Designing a minibinder against profilin

Target, profilin: MSWDSYIDNLVAQTKDASGTAHSDRACIIGLDGGAPWTTAGHANALKLQGTEGANIAKCFKSKDFSAFMAGGVHAEGLKYQFLREEDAKLVLAKKKGEGAITLQASKTAIVIAHCPEGGQQGNTNKGVSVIAEYLESLGM

Starting binder: NNFSRSERSRLRRAYLKALMQALARAMAELMREMQRNGSSPEEERRYEELQRMMDEALDEYQRIQ

A model of the two together, with the target as the first chain:
């Protein structure tokens, strides 16, 4: 089983009672420098571009989210408006017409998932937390 | 006999956790080098091998649970 299979697990964990998944794309990156643990080859891969991964990791590593507050969260070439940060581990952001993005850190990684427009970000948040908390249980 | 096998499983799980942490560190170091200096096909192949080793370590860790 690979880390890419955790994209499938995350998507499944976002399903509501009707079986509708509330995440269509996800990835896992390293907390130190944003190195990708998952690959771009998975069908539901969230594909960070350029320096986006490094910039995200820098905020979480330093626990300083002012760059997100001032400039948004950049993912897949889009700018998501920062909504809030929680416990220096969780960031929520959204972009009208594109949906929402949820980011949650573990000790060594950041789990990132996209919620499509019209989806329920709460379900997305649950899927992200399941994976991030599993990593914490591994000491990662 | 059973305690010995159980002890080996516990030690292997601990080893695999440490290995995954070391692989994460190696992946971070290589990514920083590639980002700083531009990546080569050889560095990209090495990065993919580190990802594969990470996947295998996780897979084994889950099998011995």
């Amino acid at each position: 089983m690979s880390w890419d299979s955790y994209i499938d697990n995350l998507v499944a964990q976002t399903k509501d009672a009707s079986g509708t998944a509330h995440s269509d794309r996800a990835c896992i990156i390293g907390l130190d420098g944003g190195a990708p643990w998952t690959t771009a080859g998975h069908a539901n891969a969230l594909k960070l571009q350029g320096t986006e991964g490094a910039n995200i990791a820098k905020c979480f590593k330093s626990k300083d989210f002012s760059a997100f507050m001032a400039g948004g969260v950049h993912a897949e070439g889009l700018k998501y408006q920062f909504l809030r940060e929680e416990d220096a581990k969780l960031v929520l952001a959204k972009k009208k017409g594109e949906g929402a993005i949820t980011l949650q850190a573990s000790k060594t990684a950041i789990v990132i998932a996209h919620c499509p427009e019209g989806g329920q970000q709460g379900n997305t948040n649950k899927g992200v937390s399941v994976i991030a908390e599993y990593l914490e249980s591994l000491g990662m | 006999n059973n305690f010995s096998r159980s002890e080996r499983s516990r030690l292997r799980r601990a080893y695999l956790k440490a290995l995954m942490q070391a692989l994460a560190r190696a992946m971070a170091e290589l990514m920083r080098e590639m980002q700083r200096n531009g990546s080569s096909p050889e560095e990209e192949r090495r990065y993919e091998e580190l990802q594969r080793m990470m996947d295998e370590a996780l897979d084994e860790y889950q099998r011995i649970q």

All the structures and binding outcomes here are computational predictions, and none has been measured.

1. The starting binder, our first reference, has no reliable docking position, so its Gln21, Ala24, Ala28 and Gln35 have no known partners. Is a variant with Q21H, A24L, A28L and Q35M predicted to be an improvement? No, it is a step backward, and we keep the reference. This largely greasier first helix still finds no definite place on profilin, so contacts cannot explain the decline.

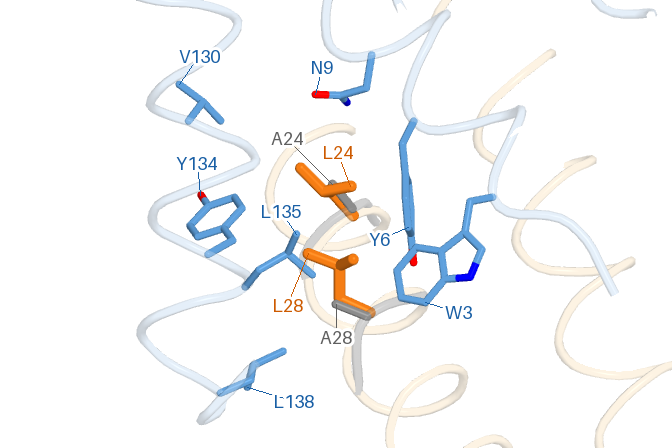
A28L and A24L near profilin's Trp3, Tyr6 and Tyr134, with the old binder laid onto the new pose and, as throughout, old side chains gray, new ones orange and target residues blue. In every panel, a dashed line is a polar contact in that particular model; the text goes by what most predictions agree on, which may be fewer bonds.

2. Binder residues Ala28 and Glu56 likewise have no established contacts. Are A28S and E56D likely to make the binder stickier? Yes, and this variant becomes the reference. It docks convincingly, with Ser28 hydrogen-bonding to the backbone of profilin's Asp32, while Asp56 has no lasting partner. The small hydroxyl may anchor the helix, although neither mutation is tested alone.

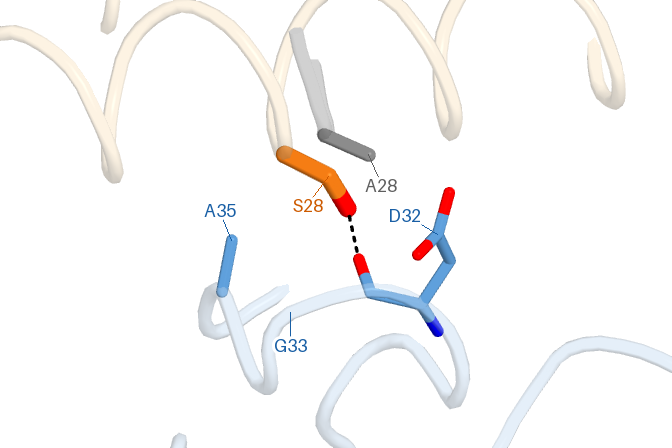
A28S beside profilin's Asp32, Gly33 and Ala35.

3. The binder's Tyr47 rests against profilin's Ala35 and Pro36 and hydrogen-bonds to the Pro36 backbone. Does Y47W make it less effective in the model? Yes, far less, and the reference stands. The docking becomes uncertain, perhaps because tryptophan's double ring is too large for this spot on the loop.

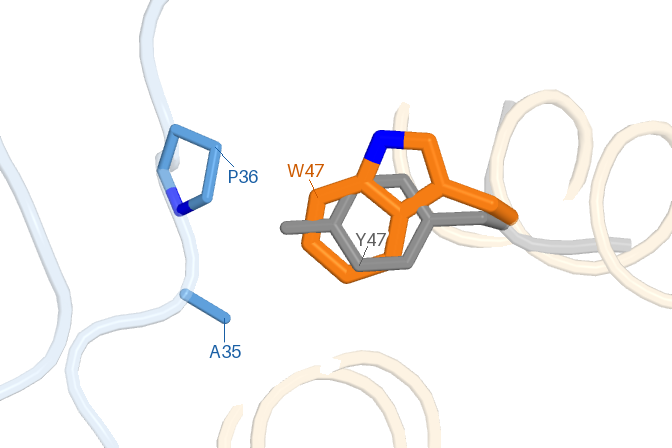
Y47W near profilin's Ala35 and Pro36, with the variant laid onto the reference pose.

4. The binder's Ala24 touches profilin's Trp37, and its Met54 touches both Trp3 and Trp37. Do we expect profilin to be bound less tightly after A24M and M54W? Yes, much less tightly, so both are dropped. No dependable complex emerges. Each mutation adds bulk where the proteins already meet, and either could crowd the target's tryptophans.

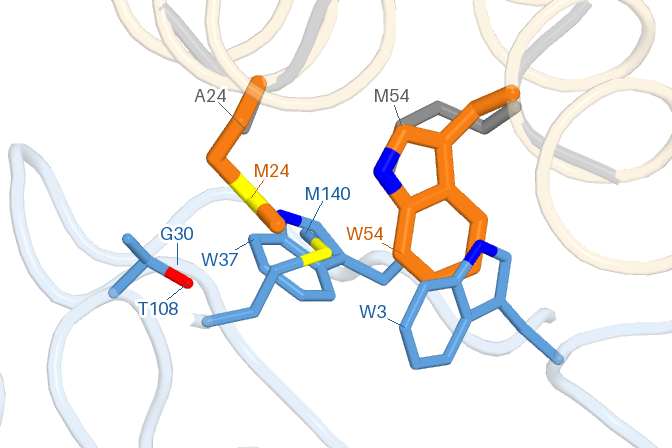
A24M and M54W near profilin's Trp3 and Trp37, with the variant laid onto the reference pose.

5. Met31, on the binder's first helix, contacts profilin's Ala35. What consequence does M31W have for predicted binding? It becomes much stronger, giving us a new reference. Trp31 covers both Ala35 and Pro36, and its flat ring probably seats the helix better on this loop. Elsewhere, the binder's Lys17 now meets profilin's Leu138, its Gln21 hydrogen-bonds to that leucine's backbone, and its Arg32 forms a salt bridge with the target's Asp32.

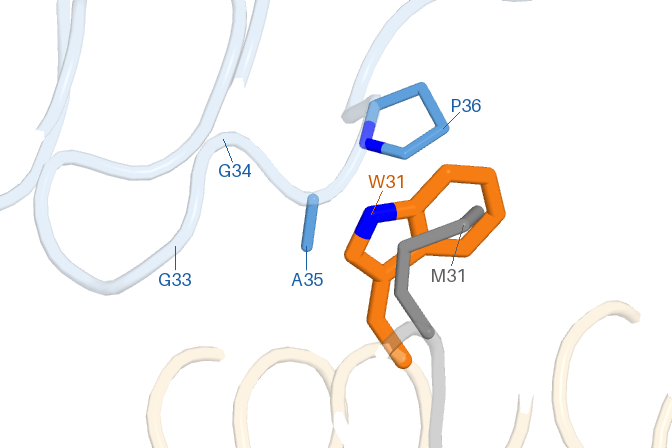
M31W beside profilin's loop from Gly33 to Pro36.

6. The binder's Met20 leans on profilin's Met140, while its Ser28 touches the target's Asp32 and bonds to its backbone. True or false: M20G with S28W strengthens predicted binding. False; it gets far weaker, and we retain the reference. The model cannot place this variant reliably. Glycine removes a hydrophobic contact and tends to loosen helices, while tryptophan replaces a snug hydroxyl with a large ring; either may be responsible.

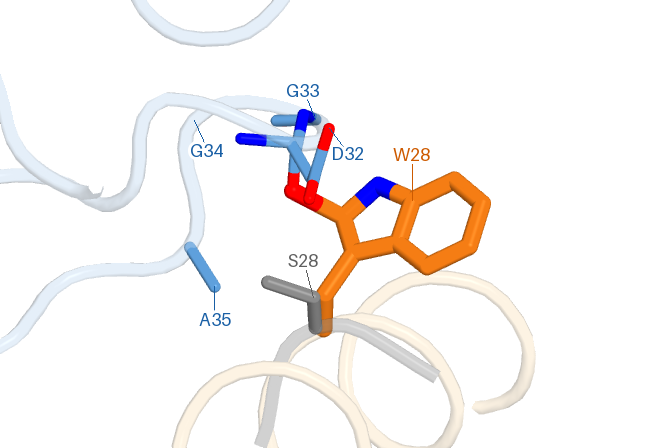
S28W near profilin's Asp32, Gly33, Gly34 and Ala35.

7. The binder's Trp31 covers profilin's Ala35 and Pro36, and its Leu58 lies against the target's Trp3 and Tyr6. Is the W31Y, L58I variant a predicted improvement? Yes, and both mutations carry forward. Tyr31 adds profilin's Gly34 to its contacts, Ile58 keeps the same aromatic partners, and the binder's Met54 backbone gains a hydrogen bond to Trp3. Both sites may fit more closely, but we cannot divide the credit.

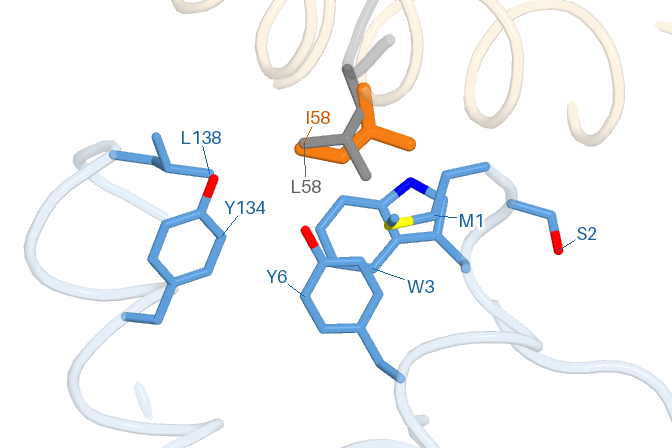
L58I among profilin's Trp3, Tyr6, Tyr134 and Leu138.

8. The binder's Lys17 touches profilin's Leu138, and its Tyr31 spans the target's Gly34 to Pro36. Are K17S and Y31D likely to make it stickier? No, likely far less sticky, so the reference holds. There is no longer a trustworthy docking. Serine has little reach, and aspartate puts a charge where a ring covered largely nonpolar surface, near profilin's own acidic Asp32; both are plausible causes.

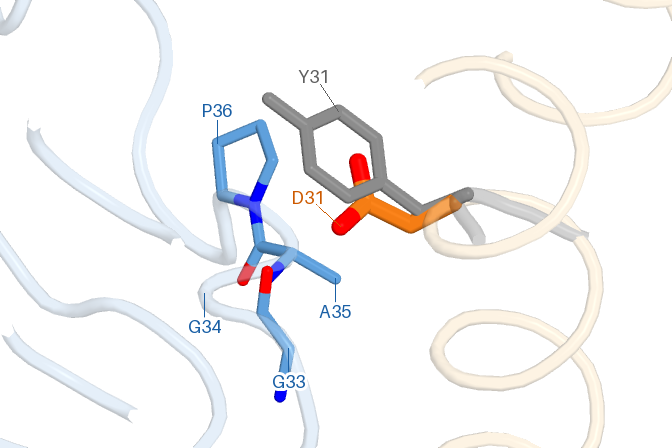
Y31D near profilin's Gly34, Ala35 and Pro36, with the variant laid onto the reference pose.

9. On the binder's second helix, Asp55 touches profilin's Ser2 and hydrogen-bonds to the Trp3 backbone, while Tyr61 meets the target's Leu138. Do D55S and Y61K render the modelled binder less effective? Yes, and neither is kept. Ser55 touches Trp3 but bonds to profilin's Met1 backbone instead, and Lys61 still reaches Leu138. The binder's Gln51 and Ile58 gain contacts, while its Lys17, Ala24 and Tyr47 each lose one, suggesting an unfavorable shift of the whole binder.

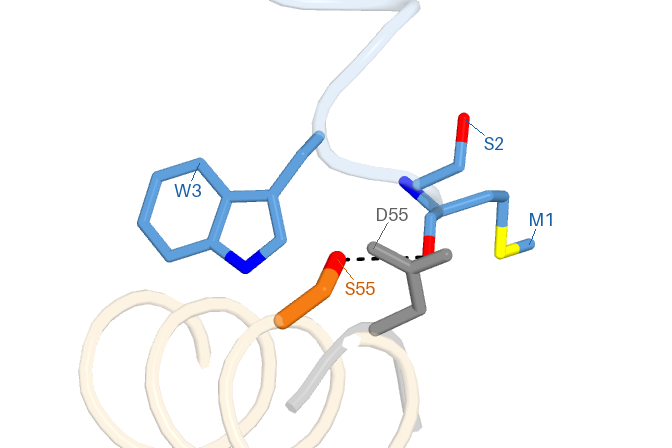
D55S beside profilin's Met1, Ser2 and Trp3.

10. The binder's Gln62 hydrogen-bonds to profilin's Tyr6. Is the target expected to be bound less tightly after Q62M? Yes, less tightly, and the reference is unchanged. Met62 settles against profilin's Tyr134, but this nonpolar contact apparently does not repay what the glutamine supplied.

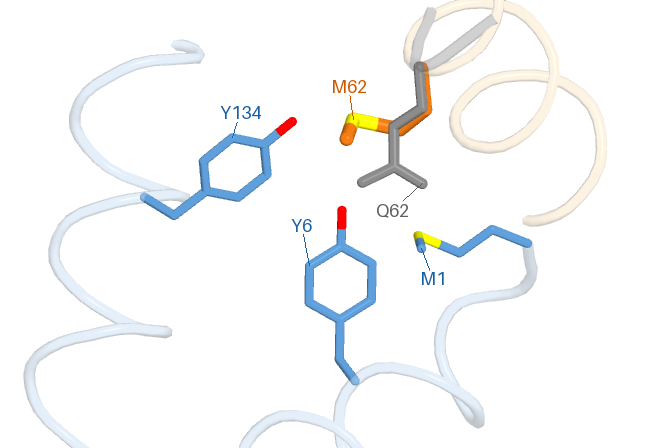
Q62M near profilin's Met1, Tyr6 and Tyr134.

11. The binder's Asp55 holds profilin's Ser2 and the Trp3 backbone, and its Ile58 sits against Trp3 and Tyr6. What do D55G and I58F do to computed binding? They weaken it, so we discard them. Phe58 additionally reaches profilin's Tyr134, Leu135 and Leu138, but Gly55 only grazes Met1 and Trp3. Despite gains at the binder's Gln51 and Gln62, its Lys17, Gln21 and Ala24 lose contacts. The larger ring may pry the first helix away, or the missing aspartate may be the real cost.

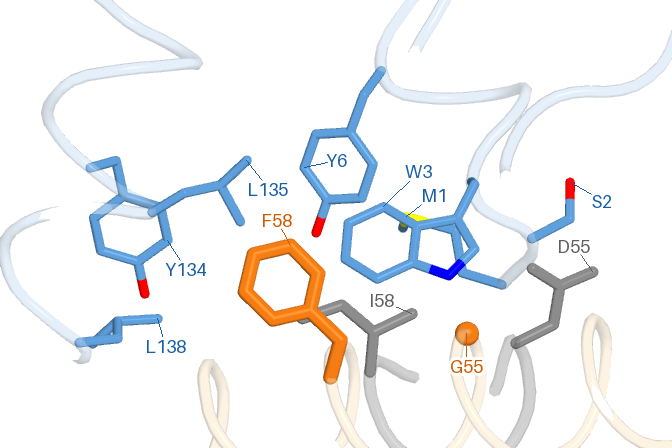
I58F and D55G near profilin's Ser2, Trp3, Tyr6, Tyr134 and Leu138.

12. We start again from the binder's Asp55 and Ile58, on either side of their shared partner, profilin's Trp3. True or false: D55G with I58L strengthens predicted binding. False; it gets weaker, and the reference stays. Leu58 keeps Trp3 and Tyr6, but Gly55 makes only glancing contact. The binder's Gln51 picks up the target's Trp37, while its Met54 loses the bond to Trp3. Every replacement of Asp55 has fared worse, which suggests its backbone bond matters, though a second mutation always came along.

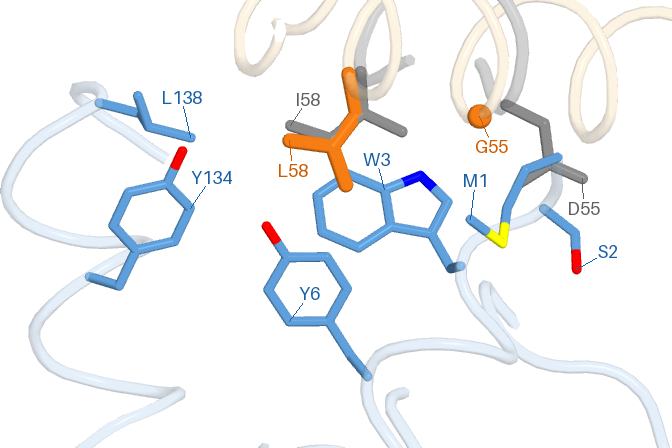
I58L and D55G near profilin's Met1, Ser2, Trp3 and Tyr6.

13. The binder's Tyr47 lies on profilin's Ala35 and Pro36, bonding to the latter's backbone, and its Asp59 touches and bonds to the target's Met1. Is the Y47I, D59I variant a predicted improvement? No, it is a large step backward, and we leave it behind. Its placement is unresolved. Isoleucine offers neither a flat ring nor a hydrogen-bonding side chain, so either site could account for the loss.

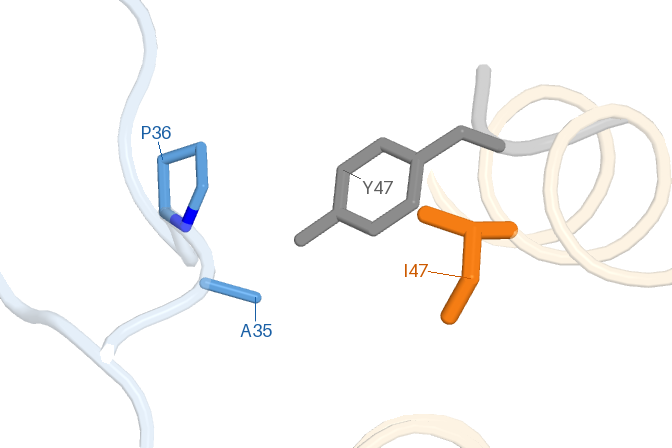
Y47I near profilin's Ala35 and Pro36.

14. The binder's Lys17 and Tyr61 touch profilin's Leu138, its Gln21 bonds to the Gly139 backbone, and its Tyr47 bonds to the Pro36 backbone. Are K17V, Q21K, Y47F and Y61V likely to make it stickier? Yes, and all four enter the reference. Val17 meets profilin's Met140, Lys21 keeps the Gly139 bond and adds Thr108, and Val61 stays on Leu138. Phe47 covers Ala35 and Pro36 without the hydrogen bond. The binder's Met20 also reaches the target's Trp3, and its Gln62 bonds to Tyr134. Compact valines may let the helices sit closer, though no mutation is isolated.

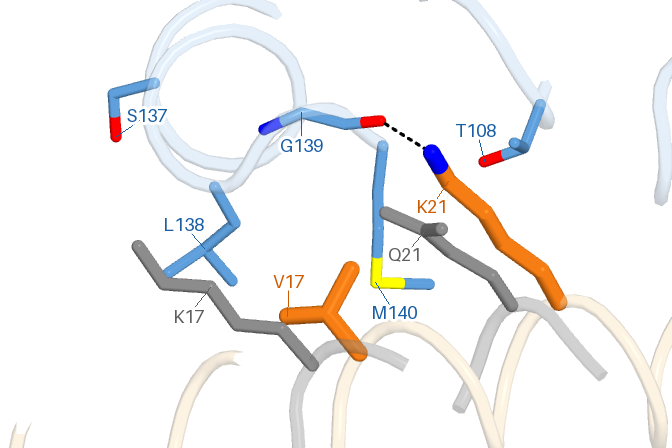
Q21K and K17V near profilin's Thr108, Leu138, Gly139 and Met140.

15. The binder's Ser28 bonds to profilin's Asp32 backbone, and its Ile58 contacts the target's Ser2, Trp3 and Tyr6. Do S28R and I58T make it less effective in the model? Yes, far less, and the reference remains. No firm arrangement is found. Arginine might seem a natural partner for an aspartate, but it may not fit where serine does, and threonine brings polarity to an aromatic patch.

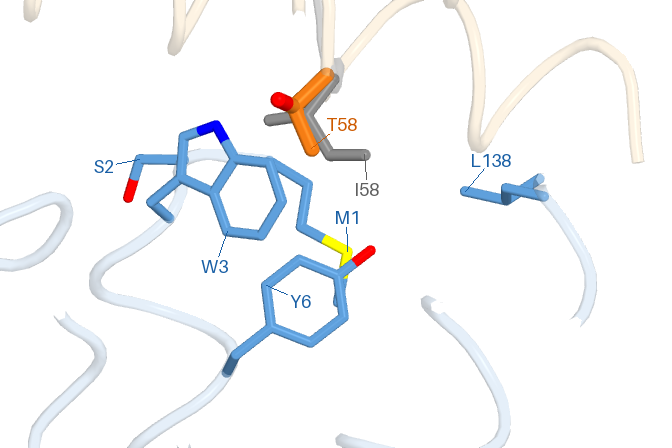
I58T near profilin's Ser2, Trp3 and Tyr6, with the variant laid onto the reference pose.

16. The binder's Val17 and Met20 touch profilin's Met140, its Met20 and Ile58 touch Trp3, and its Gln35 bonds to the Gly50 backbone. Is profilin predicted to be bound less tightly after V17T, M20I, Q35R and I58L? Yes, much less tightly, so none is adopted. Thr17 and Ile20 retain the target's Met140, but Ile20 misses Trp3. Arg35 loses the bond and only brushes profilin's Gly33 and Ala54. Leu58 keeps Trp3 and Tyr6 but gives up Ser2, and the binder's Asp59 loses its packing against Met1. These small losses probably add up.

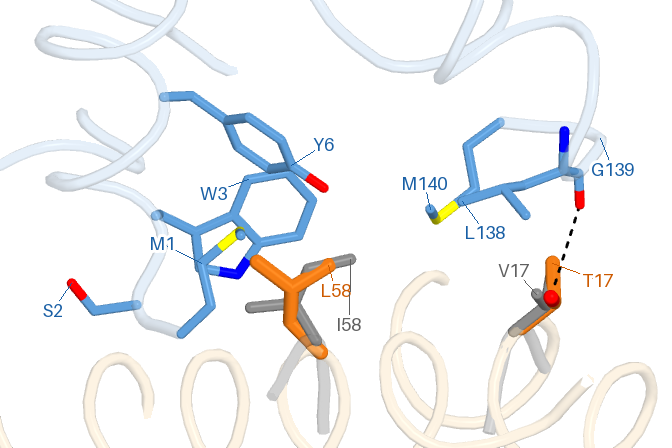
I58L and V17T near profilin's Trp3, Tyr6, Leu138 and Met140.

17. The binder's Phe47 covers profilin's Ala35 and Pro36, while its Gln62 touches the target's Met1 and bonds to Tyr6 and Tyr134. What consequence do F47Y and Q62F have for predicted binding? Essentially none, and we keep the reference. Tyr47 restores the Pro36 backbone bond, Phe62 keeps only Met1, and the binder's Val61 loses profilin's Leu138. Gains and losses may cancel, or each may matter little.

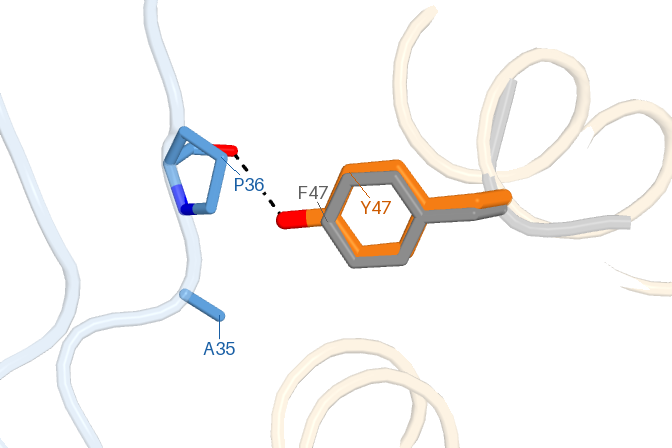
F47Y beside profilin's Ala35 and Pro36.

The best design overall is variant 14, which carries K17V, Q21K, A28S, M31Y, Y47F, E56D, L58I and Y61V. It docks confidently and is predicted to bind far better than the start.

Its sequence: NNFSRSERSRLRRAYLVALMKALARAMSELYREMQRNGSSPEEERRFEELQRMMDDAIDEVQRIQ

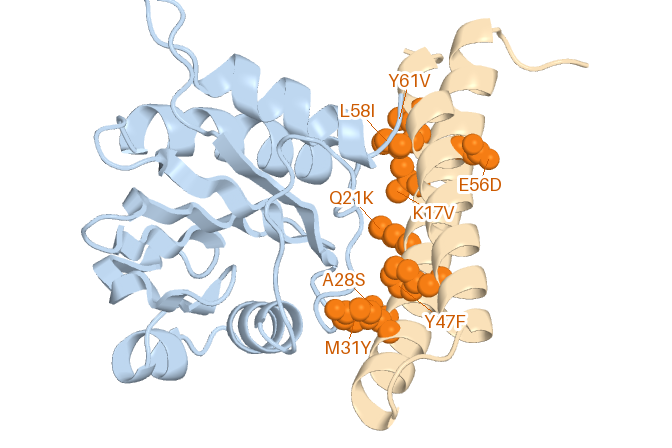
The final complex, with profilin pale blue, the binder pale orange and side chains that differ from the start as orange spheres.

So what does profilin want from a binder? Along its loop from Asp32 to Pro36, the predictions favor a small hydroxyl at binder position 28, an aromatic ring at 31 and a single ring, phenylalanine or tyrosine, at 47. The clearest evidence comes from lone mutations: tryptophan greatly helps at 31 and greatly hurts at 47. The binder's Arg32 adds a salt bridge to this loop, and its Gln35 and Gln51 bond to the target's backbone.

Around profilin's Trp3, Tyr6 and Trp37, the predictions favor closely fitted nonpolar side chains: methionine at binder positions 20, 27 and 54, alanine at 24 and isoleucine at 58. The target's C-terminal end takes valines at 17 and 61 and lysine at 21. At its N-terminal end, the favored design has aspartates at 55 and 59 bonding to backbone, and glutamine at 62 reaching the target's tyrosines.

Although the evidence comes mostly from combined mutations, the predictions caution against extra bulk at binder positions 24, 28 and 54, a negative charge at 31, polarity at 58, and giving up backbone hydrogen bonds at 35, 55 and 59.